Mutations in a helical minibinder designed against ribosomal protein bL9

The starting design was a 65-residue minibinder that laid two helices against large ribosomal subunit protein bL9 from the PVC group of bacteria. All structures here were predicted by computation, and each effect was judged from the modelled interface rather than measured.

Target sequence: MATSEVLLIEAVQGLGGEGDQVTVKAGFARNFLLPTKKAIPVNRSNRKQIEALKDRRAKREAKELDDAKAQAAKLGGTQIGIAVKTGEAGRMFGAVTSIHIHEKLVEAGYEIDRKKIHLEQPIKELGQHTFIVKVHPEVEVEMKIDVVSENPIVEPEAEEAAEGEAEAASEKE

Starting design: SMFDGLSPRQKRRLFRMEMEMLQGEFRMLKRLRARARGRRRRELQRMIQGTIRQMYLIYMLYRAA

Backbone model:
């Protein structure tokens, strides 16, 4: 009935997650958990050290969550815009993607990993569009980007002619 | 809004005039930013974003009219 205390360094099904201290049969620890690097031993000589590491980890994780909430608040107050080239009838030649959004956020002074920027579809139309930034696994913020044309919009010739005729007719009256 | 009371042709003319002025300003600011560093570059970047916001607002007002 020999047992061993170990600290898990990754999730093990049926035992617990990373950072959990568990008691298991000594053979299971010796033959599986320790050799596969899924856990480290807990003994009397290192118990205080392990508890100190757990405390530092918990404090670090709490600080990271608080920092993420603060960053999300700043992001929520930020609006970004991009000017794109357009052709006839205001059609964009390409699309605005998460890469372009990332560039604009960096220009605004935010250090955000591009992988945390979620855009449902590439933006192919002018106007205001939304995207999500996952600052932290538990913290998301919905943001807006303004997409405008950097060049004059060329109207189709038939549409402009029709409007001119209608306007002239109403002015005669 | 600035488009109230205008004919469709007058709205289109005003929109084009205002937007082309802002687009010109945008291009000028980009040229200045390309040569700037440090604090001046950051100031120009803020001015570019302000110009883009004005373009968006004019576009929205025109579409709503």
């Amino acid at each position: 009935m020999a047992t061993s205390e170990v600290l898990l360094i990754e999730a093990v099904q049926g035992l617990g997650g990373e950072g959990d201290q568990v008691t298991v049969k000594a053979g299971f620890a010796r033959n599986f958990l320790l050799p596969t690097k899924k856990a480290i031993p807990v003994n009397r000589s290192n118990r205080k050290q392990i508890e100190a590491l757990k405390d530092r980890r918990a404090k670090r994780e709490a600080k990271e969550l608080d920092d993420a909430k603060a960053q999300a608040a700043k992001l929520g107050g930020t609006q970004i815009g991009i000017a794109v080239k357009t052709g006839e009838a205001g059609r964009m030649f390409g699309a605005v993607t998460s890469i372009h959004i990332h560039e604009k956020l960096v220009e605004a002074g935010y250090e955000i990993d591009r992988k945390k920027i979620h855009l449902e579809q590439p933006i192919k139309e002018l106007g205001q569009h939304t995207f999500i930034v996952k600052v932290h696994p538990e913290v998301e913020v919905e943001m807006k980007i303004d997409v405008v044309s950097e060049n004059p919009i060329v109207e189709p010739e038939a549409e402009e002619a029709a409007e001119g005729e209608a306007e002239a007719a109403s002015e005669k009256e | 809004s600035m488009f109230d009371g205008l004919s469709p042709r007058q709205k289109r003319r005003l929109f084009r005039m205002e937007m082309e002025m802002l687009q010109g300003e945008f291009r000028m600011l980009k040229r200045l930013r390309a040569r700037a560093r440090g604090r001046r570059r950051r100031e120009l970047q803020r001015m570019i974003q302000g110009t883009i916001r004005q373009m968006y607002l004019i576009y929205m007002l025109y579409r709503a009219a």

On the binder's first helix, R9 and R12 formed salt bridges with target E167 and E163, while E20, Q23, F26 and R27 lay along target S149 to P152. On the second helix, Q45 met target E107, and Q49, I52, R53, M55 and Y56 covered the strands around target G81 and V148. Below, target residues are always labelled as such, and all others are the binder's. Each step was made from the reference, the best design up to that point, and compared with it.

1. R to L at position 53 greatly reduced predicted binding. Arginine had rested against target Q79, and the leucine variant could not be placed reliably on the target. A short hydrophobic side chain may suit this polar neighbour poorly.

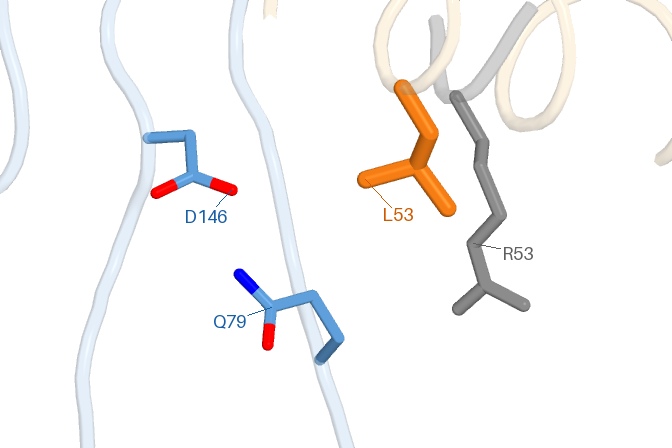
R to L at position 53 near target Q79 and D146, with the old side chain gray, the new one orange and target residues blue. The close-ups each come from a single predicted structure, whose polar contacts are dashed; the text counts only contacts that most of the models share.

2. Q to G at position 49 caused a large reduction in predicted binding. Glutamine had hydrogen-bonded to the backbone of target G81. Glycine has no side chain to do so and tends to destabilize helices, either of which could explain why no dependable complex emerged.

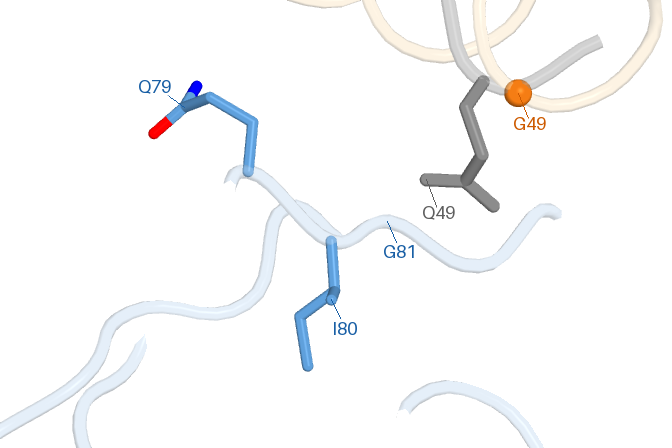
Q to G at position 49, with target Q79, I80 and G81.

3. S to N at position 7, F to A at position 26 and R to H at position 27 together sharply reduced predicted binding. S7 had no consistent partner, but F26 had touched target A83 and E150, and R27 had hydrogen-bonded to the latter's backbone. The variant's placement was uncertain, and no single mutation could be blamed.

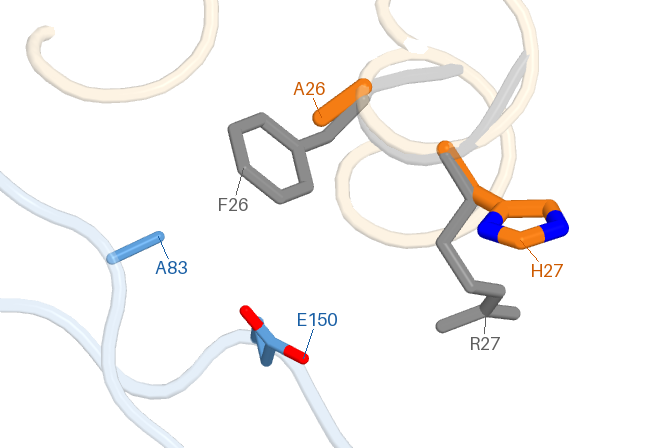
F to A at position 26 and R to H at position 27, overlaid on the reference pose beside target A83 and E150.

4. R to K at position 9, R to S at position 12 and R to N at position 16 reduced predicted binding. The arginines had faced an acidic stretch, with R9 and R12 bridging to target E167 and E163. No reliable pose was obtained, plausibly because two positive charges were removed.

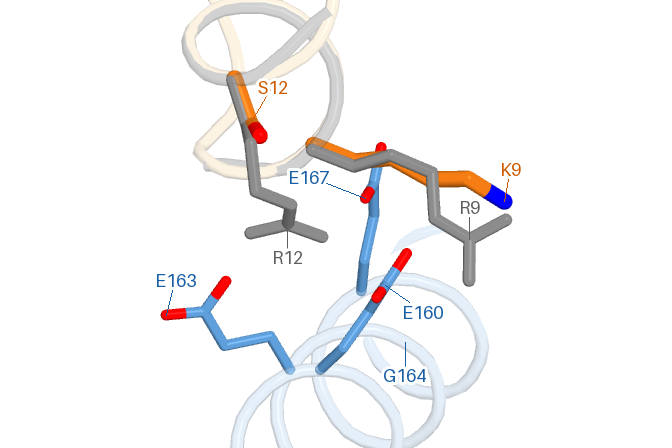
R to K at position 9 and R to S at position 12, overlaid on the reference pose near target E163 and E167.

5. With R to N at position 12, Q to T at position 49 and M to F at position 55, predicted binding was greatly reduced. The original residues had supplied a salt bridge to target E163, a hydrogen bond to target G81 and hydrophobic contact with target V148. The variant's pose was unresolved, and the three effects could not be separated.

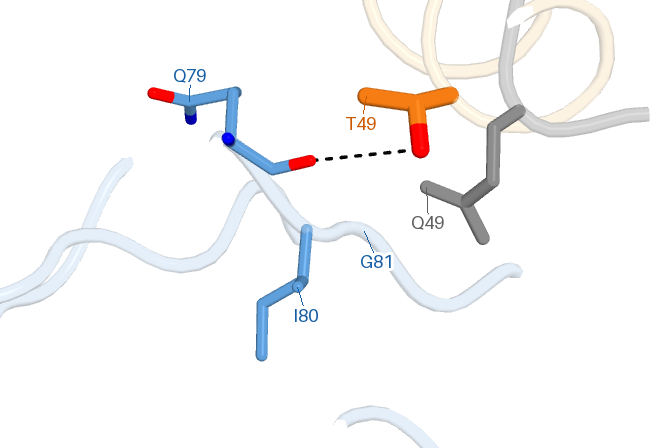
Q to T at position 49, with target Q79, I80 and G81.

6. P to R at position 8, R to N at position 12 and Y to K at position 56 strongly reduced predicted binding. P8 had no lasting contact, so losing the R12 salt bridge, or the Y56 ring against target G127, Q128 and D146, seemed the likelier cause. The model was too uncertain to show new contacts.

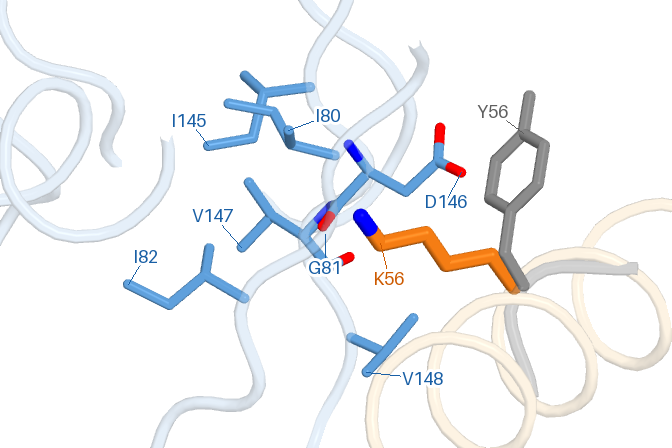
Y to K at position 56, overlaid on the reference pose near target D146, V147 and V148.

7. F to L at position 26 reduced predicted binding. Although leucine is also hydrophobic, the variant had no well-defined pose, suggesting that target A83 and E150 were better covered by a broad, flat ring.

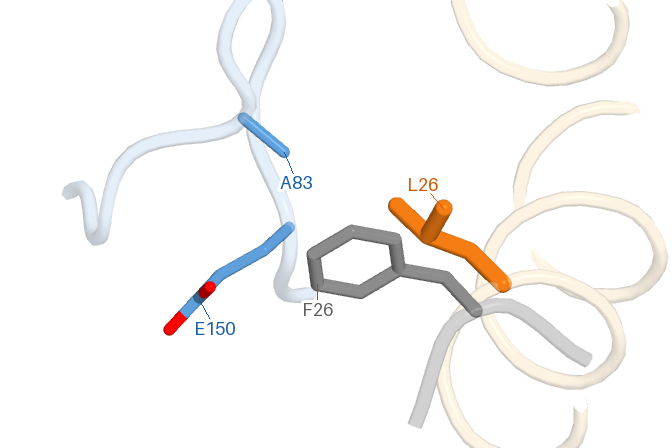
F to L at position 26, with target A83 and E150.

8. Q to N at position 45 improved predicted binding, and the variant became the reference. Glutamine had hydrogen-bonded to target E107, which the shorter asparagine only grazed. Elsewhere, Q49 gained contact with target I80, and R9 lost its salt bridge to target E167. The second helix may have settled more comfortably, but the contacts did not clearly explain the gain.

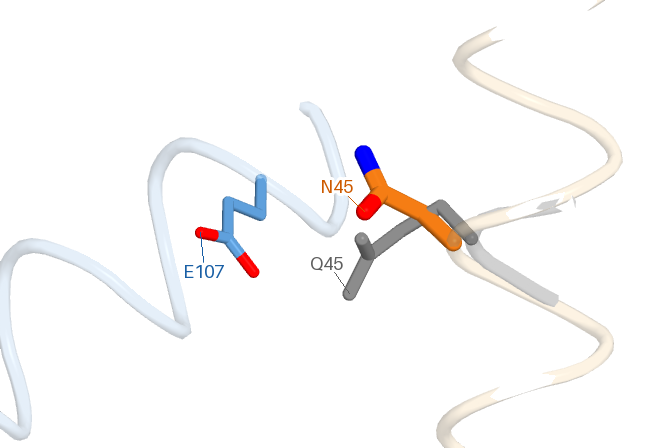
Q to N at position 45, with target E107.

9. I to K at position 52 greatly reduced predicted binding. Isoleucine had nestled among target G81, I82, A83 and V148. The variant could not be positioned with confidence, probably because burying a charge in this nonpolar patch is costly.

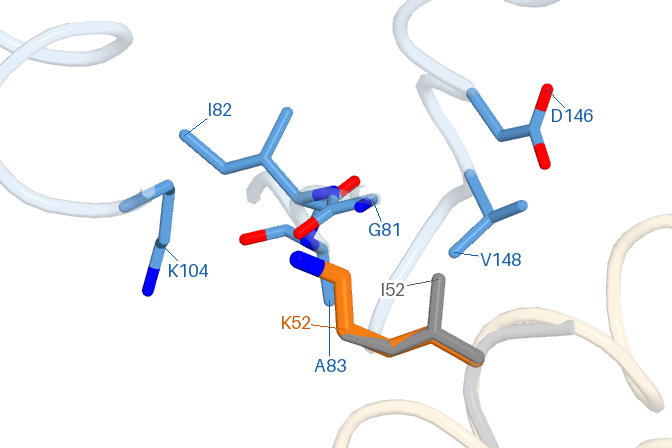
I to K at position 52, overlaid on the reference pose among target G81, I82, A83 and V148.

10. Q to M at position 23, I to L at position 52 and M to L at position 55 brought a large reduction in predicted binding. M23 stayed in contact but lost the hydrogen bonds to the backbone of target S149 and N151. L52 no longer reached target A83 or V148, whereas L55 still met target V148. Both the missing bonds and the poorer fit may have contributed.

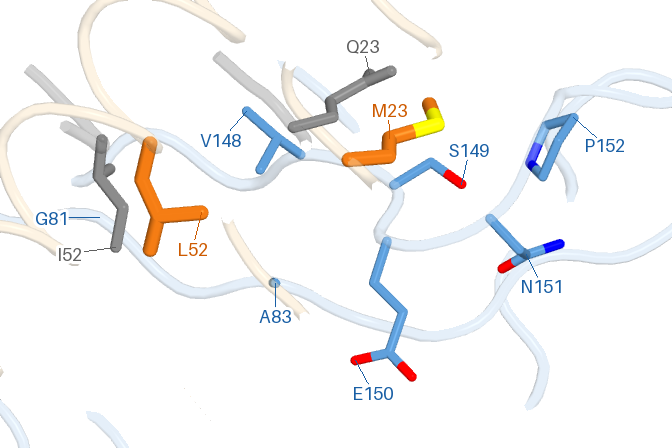
Q to M at position 23 and I to L at position 52, with target A83, V148, S149 and N151.

11. After F to M at position 26, predicted binding was sharply reduced. No trustworthy pose remained. Like leucine, flexible methionine apparently could not replace the aromatic surface against target A83 and E150.

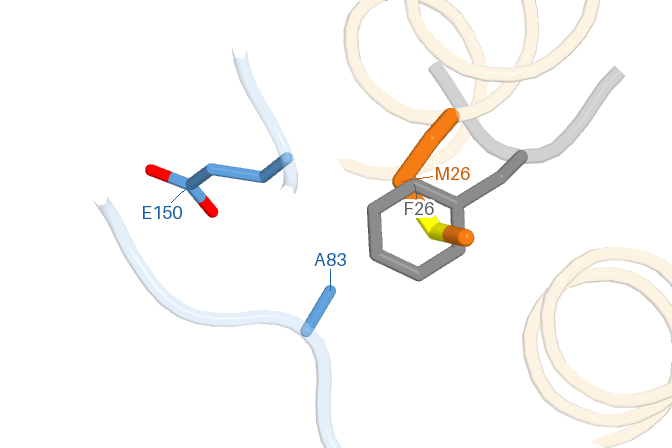
F to M at position 26, with target A83 and E150.

12. E to R at position 20 left predicted binding essentially unchanged and was not kept. Contact with target P152 disappeared, while R9 regained its salt bridge to target E167. Either these changes offset each other or position 20 contributed little.

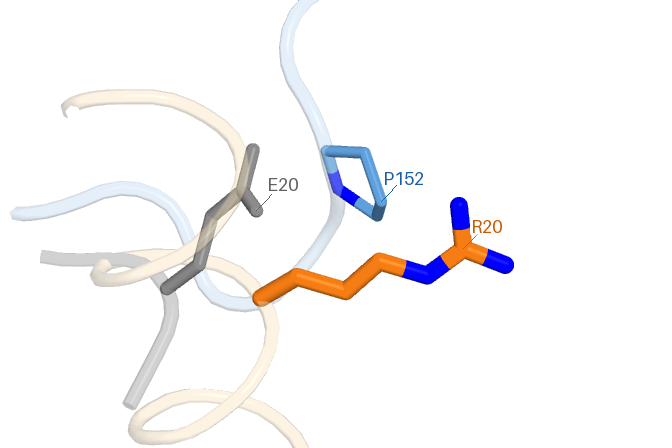
E to R at position 20, with target P152.

13. Y to M at position 56 improved predicted binding and was carried forward alongside N45. Methionine kept the contacts with target G127 and D146, gave up target Q128, and reached target V147 and V148. Its flexible, nonpolar chain probably followed the strand more closely than the rigid ring had.

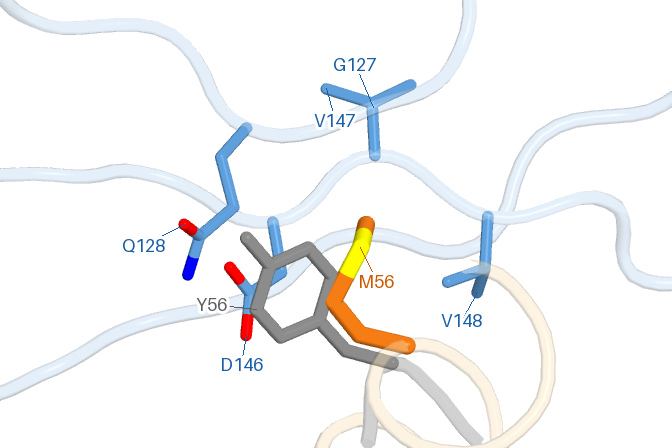
Y to M at position 56, with target G127, Q128 and D146 to V148.

14. M to Q at position 56 strongly reduced predicted binding. Glutamine still touched target G127 and D146 but lost both valines. Since the two side chains are similar in length, hydrophobic character appeared to be what mattered.

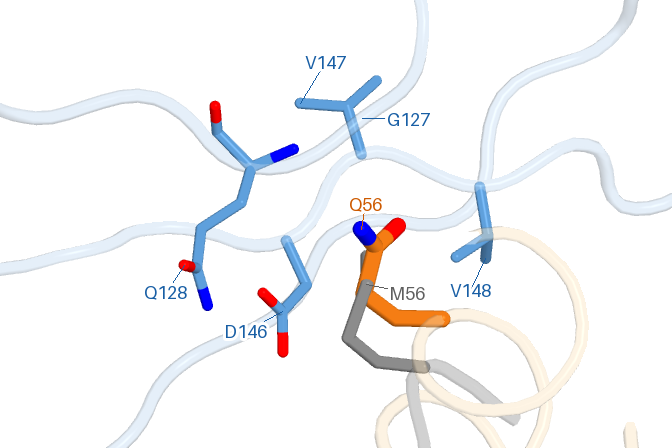
M to Q at position 56, with target G127, Q128 and D146 to V148.

15. With R to K at position 16, M to E at position 55 and Y to M at position 59, predicted binding was about the same, and the reference stood. Position 16 had no stable partner before or after. E55 retained contact with target V148 and added a hydrogen bond to the backbone of target S149. M59 lay against target L126 and V148, whereas tyrosine had only brushed the surface. The cost of partly burying a glutamate may have cancelled these gains.

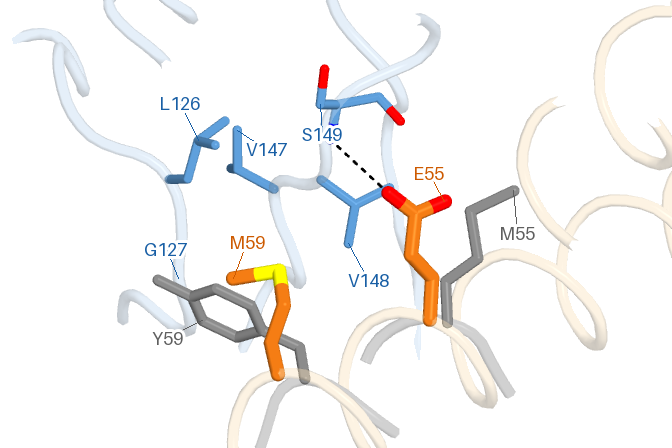
M to E at position 55 and Y to M at position 59, with target L126, V148 and S149.

16. R to H at position 16, F to M at position 26 and M to E at position 56 greatly reduced predicted binding. The complex could not be modelled reliably. M26 had already been damaging alone, and E56 probably added to the harm by bringing negative charge toward target D146 and the adjacent valines.

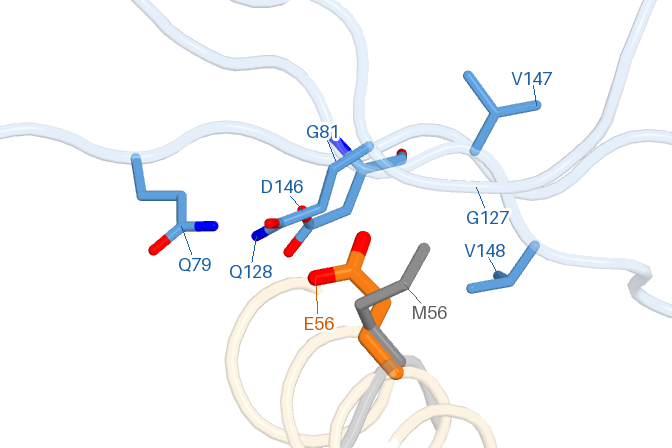
M to E at position 56, overlaid on the reference pose near target G127 and D146 to V148.

17. R to Y at position 9, R to K at position 33 and M to F at position 56 reduced predicted binding. Y9 touched target E163 and E167 but could not keep the salt bridge, and F56 exchanged contact with target V147 for target Q128. Either change could have been responsible. K33, like arginine, paired with target E107 while lying near the positive charge of target K104.

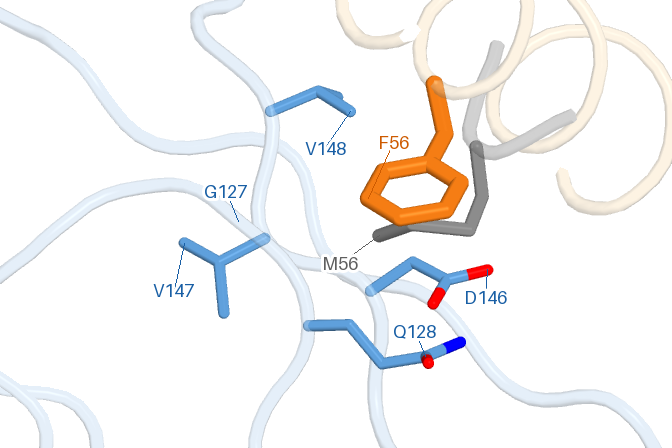
M to F at position 56, with target G127, Q128 and D146 to V148.

18. K to R at position 30, R to K at position 33 and L to A at position 61 improved predicted binding, and all three entered the reference. Positions 30 and 33 kept their salt bridges to target E150 and E107, and position 61 still had no regular partner. A new salt bridge between R53 and target D146 may have helped, but the gain could not be assigned to one mutation.

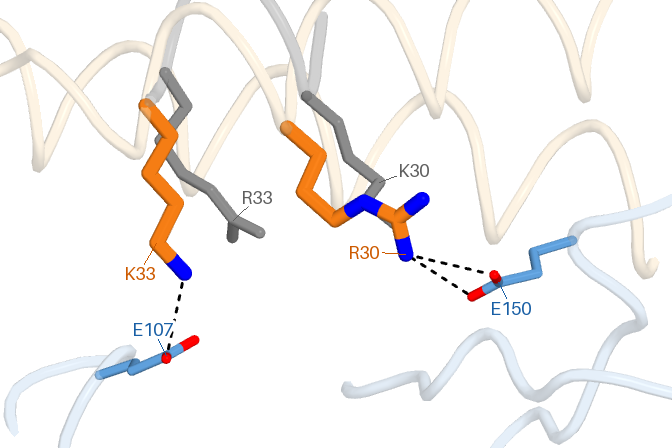
K to R at position 30 and R to K at position 33, with target E107 and E150.

19. M to Y at position 56 reduced predicted binding, so methionine stayed. Tyrosine lost target V147 and V148, mirroring step 13 and supporting the inference that these contacts mattered. Elsewhere, Q23 gained contact with target P152, R9 lost its packing against target E167, and R16 lost a salt bridge to target E160.

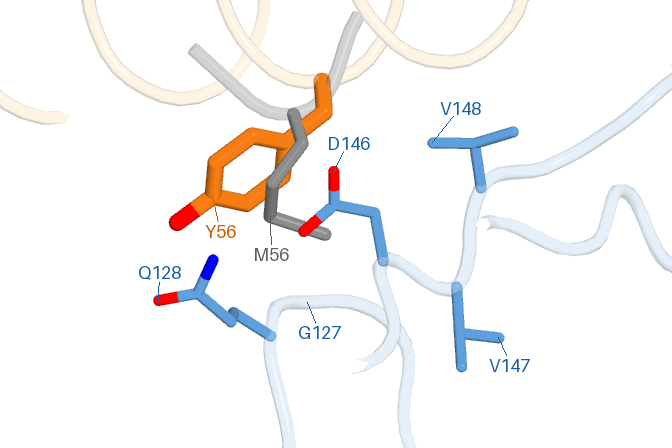
M to Y at position 56, with target G127, Q128 and D146 to V148.

The best design was the reference from step 18, which carried R30, K33, N45, M56 and A61. Its interface was modelled with confidence, and its predicted binding was greatly improved over the start.

Final design: SMFDGLSPRQKRRLFRMEMEMLQGEFRMLRRLKARARGRRRRELNRMIQGTIRQMMLIYMAYRAA

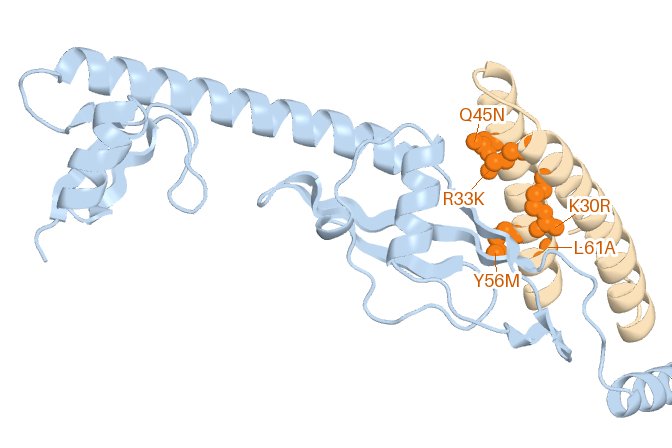
The final complex, with the target pale blue, the binder pale orange and side chains that differ from the start as orange spheres.

Overall, the predictions favored nonpolar side chains shaped to the surface around target A83 and V148: phenylalanine at position 26, isoleucine at 52 and methionine at 56. Beside these, they favored glutamines at 23 and 49, hydrogen-bonded to the target backbone, and the shorter asparagine at 45. The best design also set basic residues at 9, 12, 16, 30, 33 and 53 against the target's acidic side chains, although Q23 and all of these except R53 were varied only in combination. Position 20 tolerated a charge reversal, and positions 16, 55 and 59 tolerated one joint change. The predictions argued against nonaromatic residues at 26, glycine at 49, a charge at 52, leucine at 53, polar or aromatic residues at 56, and stripping positive charge from the start of the first helix.